# Fitting a nanobody to the sulfurtransferase TusA

How do you cover a greasy patch that has charged side chains all around it? This site on the sulfurtransferase TusA is mostly helical, with proline, leucine and isoleucine exposed next to several lysines. A binder has to shield the hydrocarbon from water while leaving those charges either solvated or paired.

The target sequence is: MSENIHTLDARGLNCPLPILKTKKAIAALAAGDILEVTSTDPGSVKDLDSFCSQTGHEMVSSEQLENGFFFRIRKV

The starting nanobody is: QLQLVESGGGLVQAGGSMRLSCAASGSIAGIVYGWHRQAPGKQRELVAAIIGGLLLYDDSVKGRFTISRDNTKNTVYLQMNSLKVEDTAVYYCARYDLGYEITIYWGQGTQVTVSS

Structure prediction before any mutation:
Amino acid sequence: MSENIHTLDARGLNCPLPILKTKKAIAALAAGDILEVTSTDPGSVKDLDSFCSQTGHEMVSSEQLENGFFFRIRKV
Amino acid sequence: QLQLVESGGGLVQAGGSMRLSCAASGSIAGIVYGWHRQAPGKQRELVAAIIGGLLLYDDSVKGRFTISRDNTKNTVYLQMNSLKVEDTAVYYCARYDLGYEITIYWGQGTQVTVSS
């Protein structure tokens, strides 16, 4: 029953900082874990998608919220 | 003492090419670097970043600019092709130290002017 869920708050940070924090956070996770990232810089949407494509991690969801963006990334 | 020295800027006609260099006073291996630019009246914005094996580019330069590095020379490059007048700006090299808190070190900047 457990896939460990970890959170990262990258609101207020401009590129490339959200991606840098994501890379650091996901390196510490076990395969199968979920990292939930919150951001406010619109550039983070494209950049996190590129991050997942280049690293092989799975972008489980990418959502626009009222005051930002929310991502769920699975470490592969 | 860490120092970042940009070079390679200057005047170039639209459609031309230019390569910027950022010489670091120490090893660049494993370190995150980026290029930012600031046009008159605008905020400084990311142009490109090299993060281990990941390359990030602003949409406005994708396909025209290439960030690269030479670890043996402790130098980061920005190759700029198909330059447009809109690329006119002061270009800054940035180093990102990923410690407990992220620390950003900036160079002094190099002017790039693209004339039509």

At the outset, the binder's Val32, Ile51, Tyr96, Leu98 and Ile102, drawn from all three binding loops (CDR1, CDR2 and CDR3), gather around the target's Leu20. Residues are numbered sequentially along each chain, without an antibody numbering scheme.

All structures and outcomes here come from computation, not experiment. Each candidate carries mutations in the nanobody and is compared with the parent, the best design up to that point.

## 1. What do Gly30Asp and Leu98Glu do?

Gly30 in CDR1 has no lasting contact with TusA, while Leu98 in CDR3 rests on target Leu20. The candidate scores about level with the parent, which stays. Asp30 finds no partner, and Glu98 only grazes target Leu20 and Lys24.

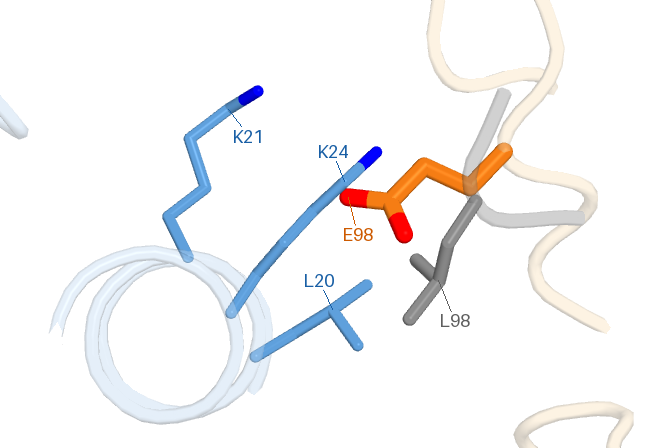
Leu98Glu, with the old side chain in gray, the new one in orange, and target Leu20, Lys21 and Lys24 in blue. Here and below, any dashes link polar atoms that lie close in one sampled model; some don't hold up in repeat predictions, and the text doesn't count them.

## 2. How does Gly52Asp fare?

Gly52 sits in CDR2 and has no regular partner on the target. The mutation is predicted to boost binding, and this candidate becomes the parent. Asp52 forms a salt bridge with target Lys23, and that pairing of opposite charges probably explains the gain. The binder's Ile51 also reaches target Ile19.

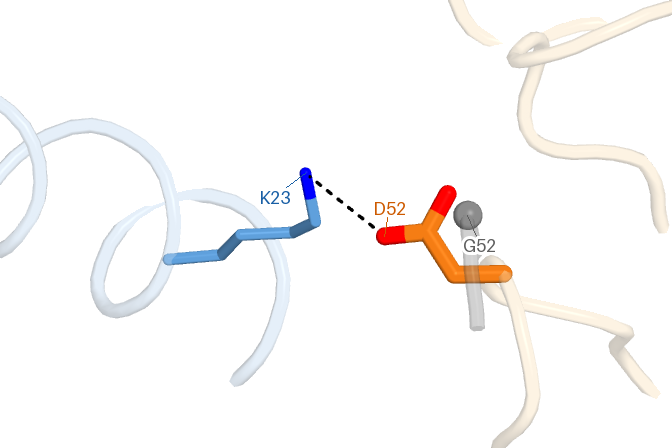
Gly52Asp beside target Lys23.

## 3. What about Val32Pro with Gly53Ala?

Val32 in CDR1 lies against target Leu20, and Gly53 in CDR2 makes a backbone hydrogen bond to target Gln54. Predicted binding is stronger, so both mutations carry forward. Pro32 still meets Leu20, Ala53 merely brushes Gln54, and the binder's Ile104 picks up target Leu17. Both new residues restrict backbone motion and may steady their loops, though neither can be credited alone.

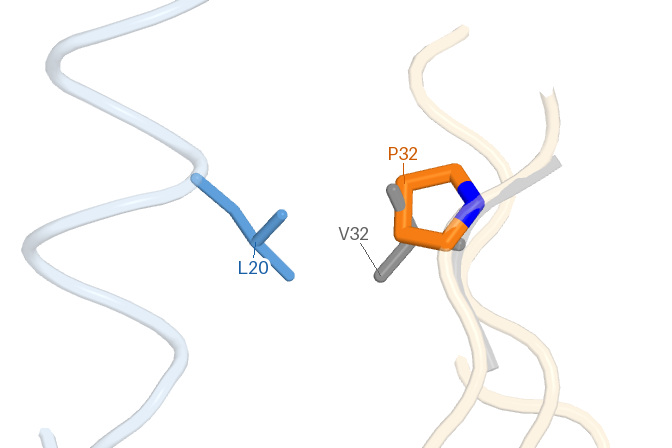
Val32Pro next to target Leu20.

## 4. Do Ala53Ser and Tyr96Val change the picture?

Ala53 sits at the edge of target Gln54, while Tyr96 in CDR3 covers target Pro16 and Leu20. This candidate scores far below the parent and is dropped. Ser53 remains peripheral, and Val96 touches target Leu17 and Leu20 but misses Pro16. A short valine may be unable to fill the space of an aromatic ring, although the serine could contribute too.

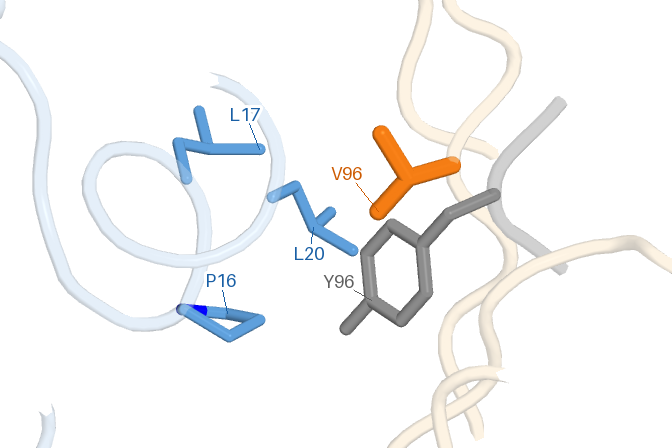
Tyr96Val with target Pro16, Leu17 and Leu20.

## 5. What follows from Ala53Leu?

The parent's Ala53 makes only glancing contact with target Gln54. Predicted binding is essentially unchanged, and alanine stays. Leucine engages Gln54 no more closely, which suggests that its extra hydrocarbon has little to lean on.

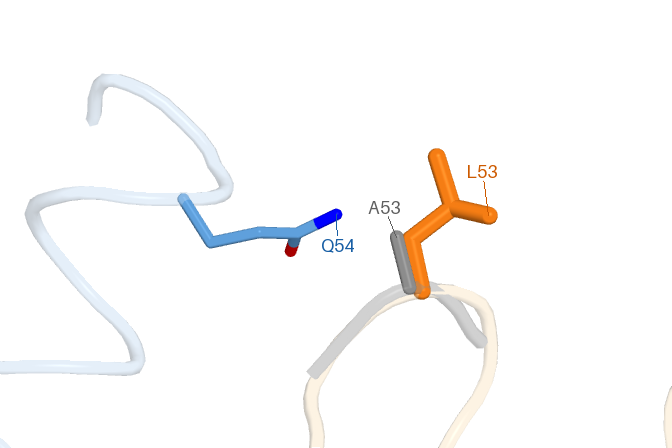
Ala53Leu near target Gln54.

## 6. Where do Ile51Met and Asp97Glu lead?

Ile51 in CDR2 presses on target Leu20 and Lys23, whereas Asp97 in CDR3 has no persistent contact. The pair scores above the parent and is kept.

Met51 holds the same partners, and Glu97 stays out of contact. Elsewhere, the binder's Leu54 reaches target Lys23 and its Tyr96 reaches target Leu17, while some other contacts lapse. Flexible methionine may let the interface settle differently, but its effect is not separated from that of Glu97.

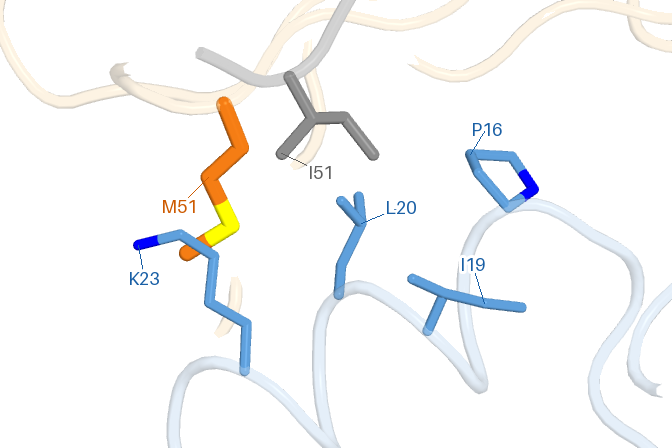
Ile51Met among target Pro16, Ile19, Leu20 and Lys23.

## 7. What happens with Pro32Phe and Leu98Gln?

Pro32 and Leu98 both touch target Leu20, and Leu98 adds a backbone hydrogen bond to target Lys24. Together the mutations are predicted to diminish binding sharply, so neither is retained.

Phe32 spreads over target Pro16, Ile19 and Leu20, while Gln98 meets Leu20 and Lys24 without the hydrogen bond. The binder's Asp52 loses its salt bridge, and its Met51 leaves Leu20. The bulky ring may be displacing CDR2, though either mutation could be responsible.

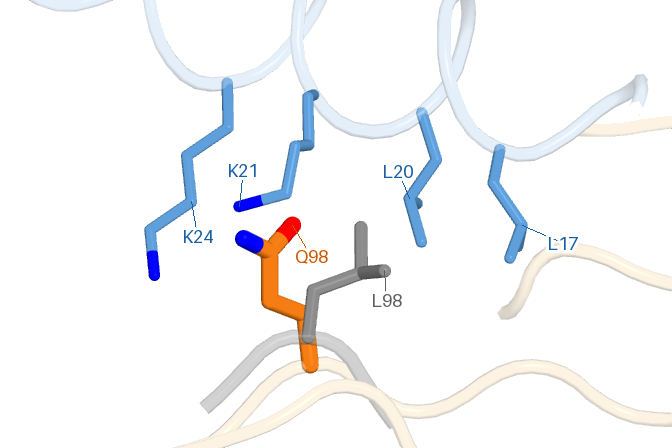
Leu98Gln with target Leu17, Leu20, Lys21 and Lys24.

## 8. How does the interface respond to Leu54Lys?

The binder's Leu54, in CDR2, nestles against the target's Lys23, Phe51 and Gln54. Predicted binding is much weaker, and the parent stands. Lys54 contacts Gln54 and hydrogen-bonds to its backbone, but gives up the other partners. Lost hydrophobic packing and a positive charge near target Lys23 are the likely costs.

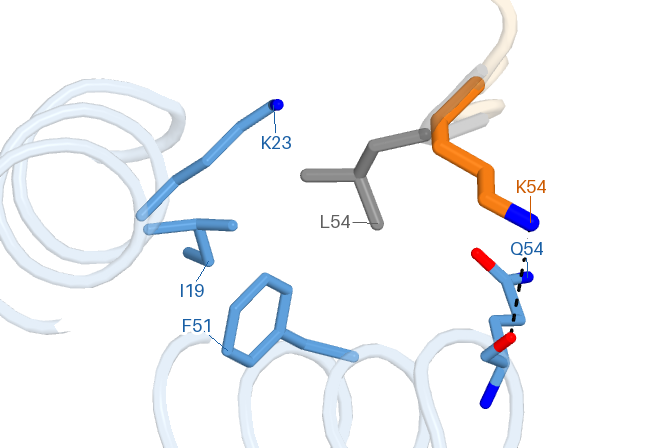
Leu54Lys amid target Ile19, Lys23, Phe51 and Gln54.

## 9. What does Met51Trp do?

Met51 lies across target Leu20 and Lys23. The tryptophan candidate scores above the parent and takes its place. Trp51 keeps both partners and extends to target Lys24. Lysine has a long hydrocarbon stem beneath its charged tip, so the broad indole ring plausibly covers these stems along with the leucine.

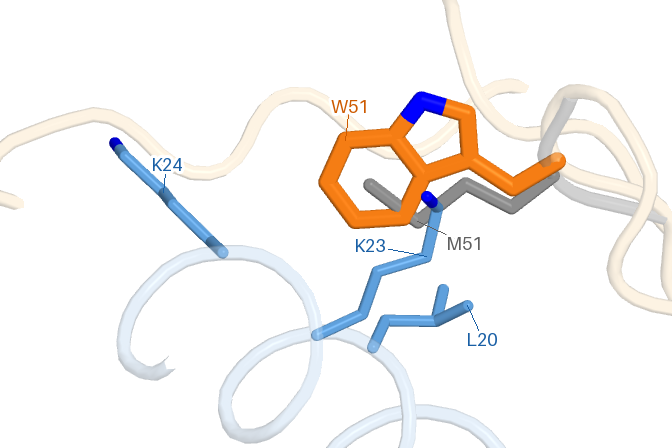
Met51Trp against target Leu20, Lys23 and Lys24.

## 10. Does Leu55Glu make a difference?

Leu55 in CDR2 hydrogen-bonds to target Gln54 through its backbone. The candidate roughly ties with the parent and is not adopted. Glu55 makes the same bond, as might be expected when the contact uses main-chain atoms.

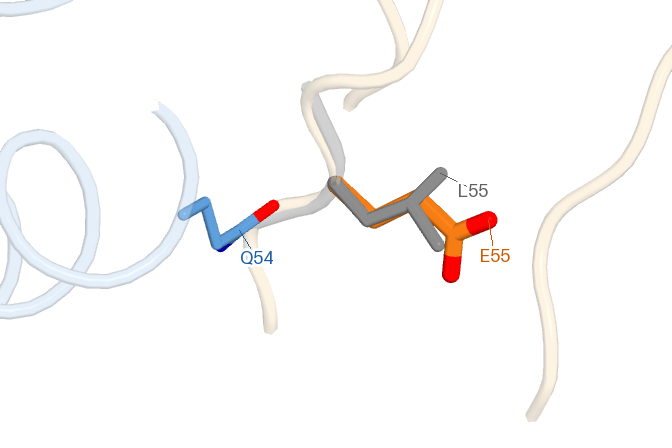
Leu55Glu beside target Gln54.

## 11. How do Pro32Arg and Asp58Trp fare together?

Pro32 sits on target Leu20, and Asp58 in CDR2 skims target Lys46. Predicted binding is far weaker, so the pair is discarded. The complex cannot be modelled reliably, leaving no new contacts to interpret. Arginine may be too large and too positive for this spot, but the tryptophan could also be at fault.

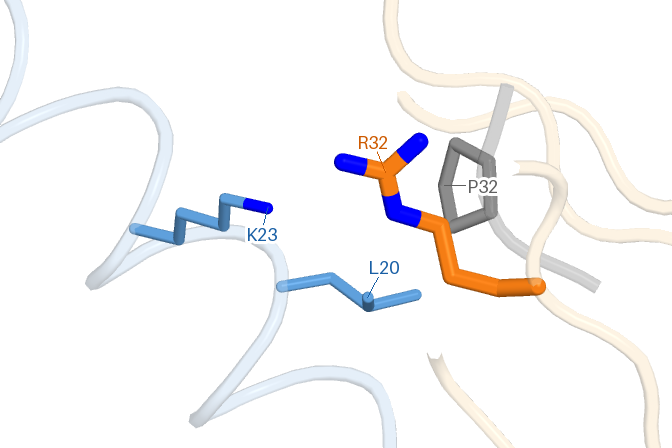
Pro32Arg with target Leu20 and Lys23.

## 12. What comes of Ala29Ser and Trp51Ile?

Ala29 in CDR1 has no consistent contact, while Trp51 spans target Leu20, Lys23 and Lys24. The candidate scores below the parent and is set aside. Ser29 gains no partner, and Ile51 keeps Leu20 and Lys23 but falls short of Lys24. Reduced coverage is the likelier cause, in line with candidate 9.

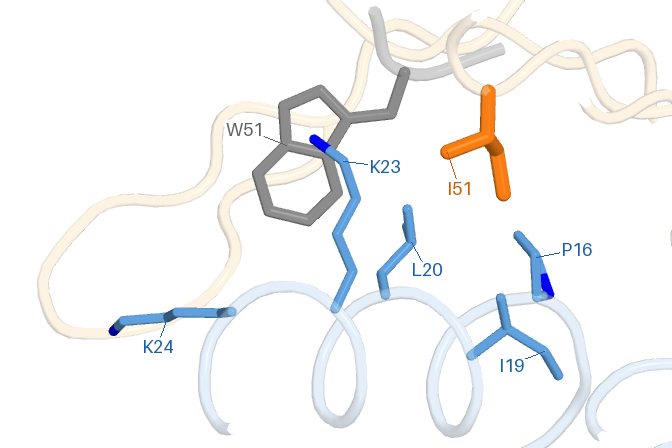
Trp51Ile among target Pro16, Ile19, Leu20, Lys23 and Lys24.

## 13. What is the effect of Ala49Leu?

Ala49 in CDR2 tucks against target Pro16. Leucine is predicted to diminish binding, so alanine remains. Leu49 touches both Pro16 and target Leu20, while the binder's Ile102 loses target Leu13. The larger side chain may crowd a snug spot and shift the rest of the interface.

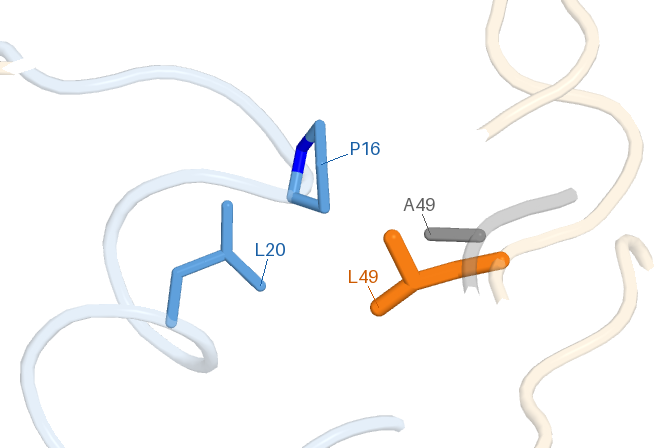
Ala49Leu next to target Pro16 and Leu20.

## 14. What about Leu55Thr with Leu98Met?

Leu55 bonds through its backbone to target Gln54. Leu98 does likewise to target Lys24 and also lies on target Leu20 and Lys21. Predicted binding hardly moves, and the parent is retained. All these contacts survive, and Met98 adds packing against Lys24, so methionine appears to be a fair substitute for leucine here.

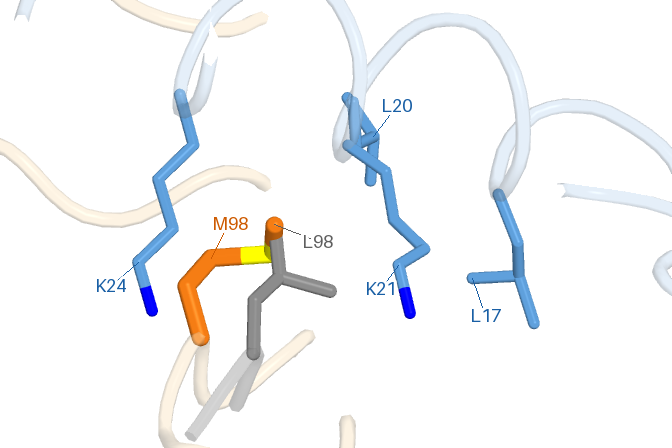
Leu98Met with target Leu17, Leu20, Lys21 and Lys24.

## 15. Where do Pro32Val and Trp51Ile lead?

Pro32 and Trp51 share target Leu20, with the tryptophan also covering target Lys23 and Lys24. This combination scores far below the parent and goes no further. Val32 and Ile51 still reach Leu20, but Ile51 misses Lys24, and the binder's Ala49 comes off target Pro16. The drop exceeds that of candidate 12, which also carries Trp51Ile, suggesting that proline matters, perhaps by shaping CDR1.

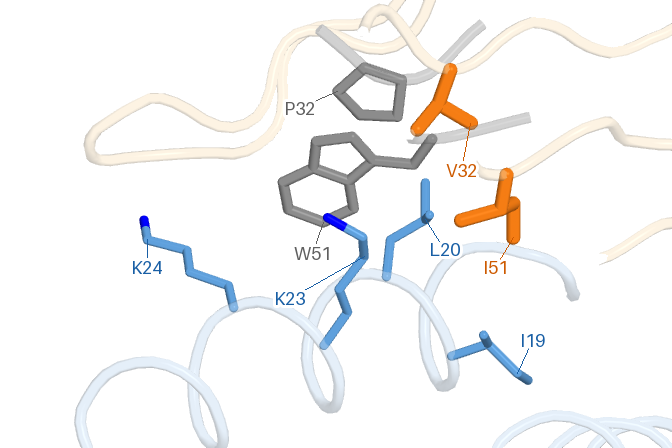
Trp51Ile and Pro32Val with target Ile19, Leu20, Lys23 and Lys24.

## 16. Do Glu97Asp and Ile104Thr shift the balance?

In CDR3, Glu97 has no stable contact and Ile104 only just reaches target Leu17. The candidate scores on a par with the parent, which stays. Asp97 remains unengaged and Thr104 is just as marginal, so both positions seem to contribute little.

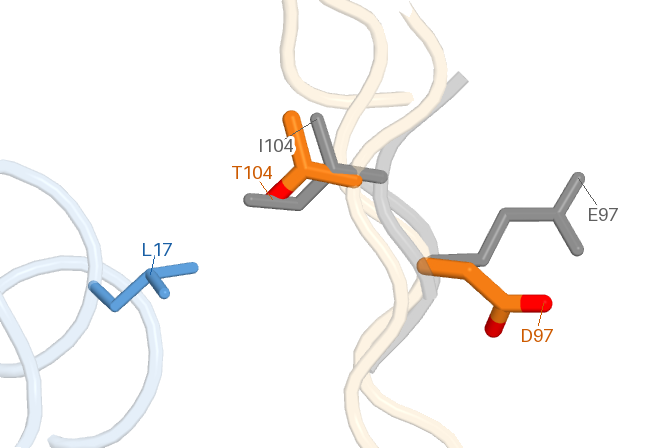
Ile104Thr and Glu97Asp, shown with target Leu17.

## 17. How does Leu55Asn compare?

Leu55 meets the target through its backbone hydrogen bond to Gln54. There is no appreciable change in predicted binding, and leucine is kept. Asparagine preserves the bond, as glutamate and threonine do, which again points to the main chain as the working part.

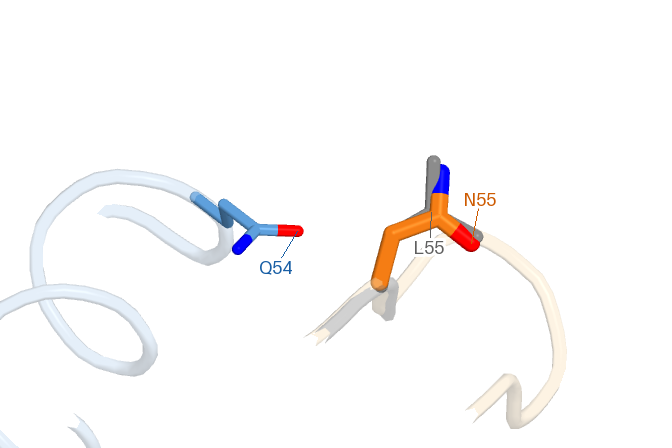
Leu55Asn near target Gln54.

## 18. What happens with Tyr96Arg?

Tyr96 stretches over target Pro16, Leu17 and Leu20. The mutation is predicted to diminish binding greatly and is rejected. Arg96 holds on to Pro16 alone, and the binder's Ala49 loses that same proline. A charged side chain is probably a poor match for this nonpolar surface, and candidate 4 also fits a preference for the ring.

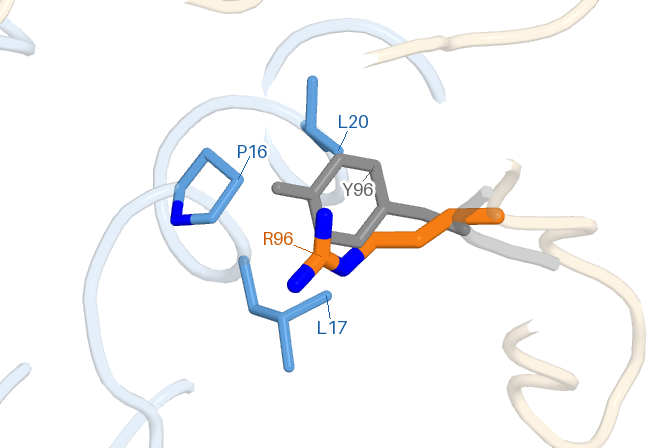
Tyr96Arg against target Pro16, Leu17 and Leu20.

## 19. What does Gly99Asp do?

Gly99 in CDR3 lightly brushes target Lys24. Predicted binding stays about the same, so the parent keeps its glycine. Asp99 does form a salt bridge with Lys24, and the contacts do not explain why this brings no gain. The cost of stripping water from the charges may offset their attraction.

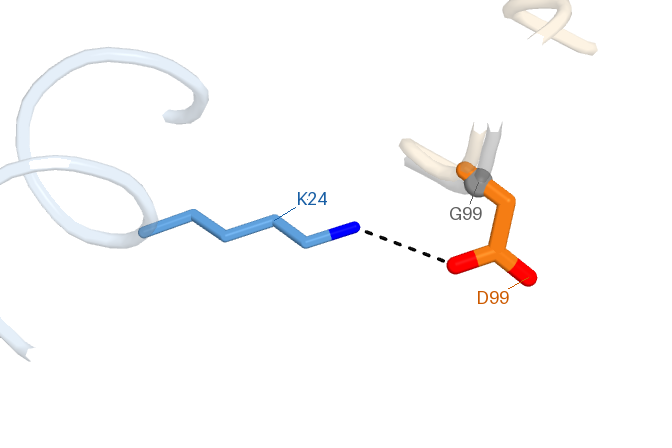
Gly99Asp beside target Lys24.

## What TusA wants from a binder

The best design overall is candidate 9, whose predicted binding is far stronger than that of the starting nanobody and whose interface is modelled with confidence. It differs from the start by Val32Pro, Ile51Trp, Gly52Asp, Gly53Ala and Asp97Glu.

Its sequence is: QLQLVESGGGLVQAGGSMRLSCAASGSIAGIPYGWHRQAPGKQRELVAAIWDALLLYDDSVKGRFTISRDNTKNTVYLQMNSLKVEDTAVYYCARYELGYEITIYWGQGTQVTVSS

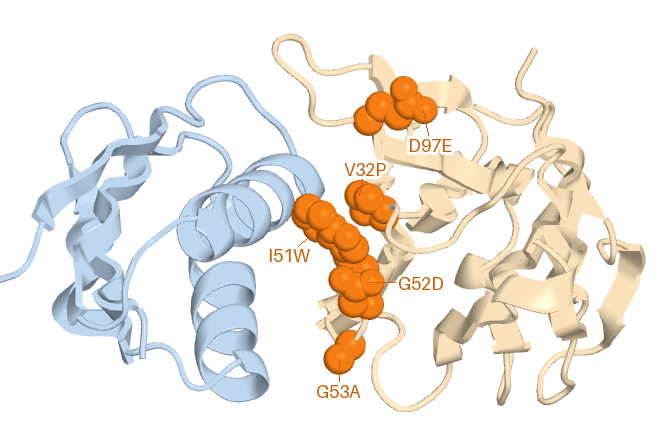
The whole final complex, with TusA in pale blue, the nanobody in pale orange and the side chains that differ from the start as orange spheres.

The predictions favor a close, largely hydrophobic cover over target Pro16, Leu17 and Leu20. On the binder, that means an aromatic Tyr96, a compact Pro32, a small Ala49 and a broad Trp51 that also lies along target Lys23 and Lys24. Beside this core, they favor an acidic Asp52 to pair with target Lys23 and a nonpolar Leu54 against target Phe51. The binder's Leu46, Leu56 and Ile102 extend the modelled cover, though no candidate tests them.

Binder positions 53, 55, 97, 99 and 104 look tolerant, and position 98 accepts methionine or, in the starting design, glutamate. The changes to avoid, by these predictions, are positive charge at binder positions 54 and 96, a smaller side chain at 51 and probably 96, and extra bulk at 49 and probably 32.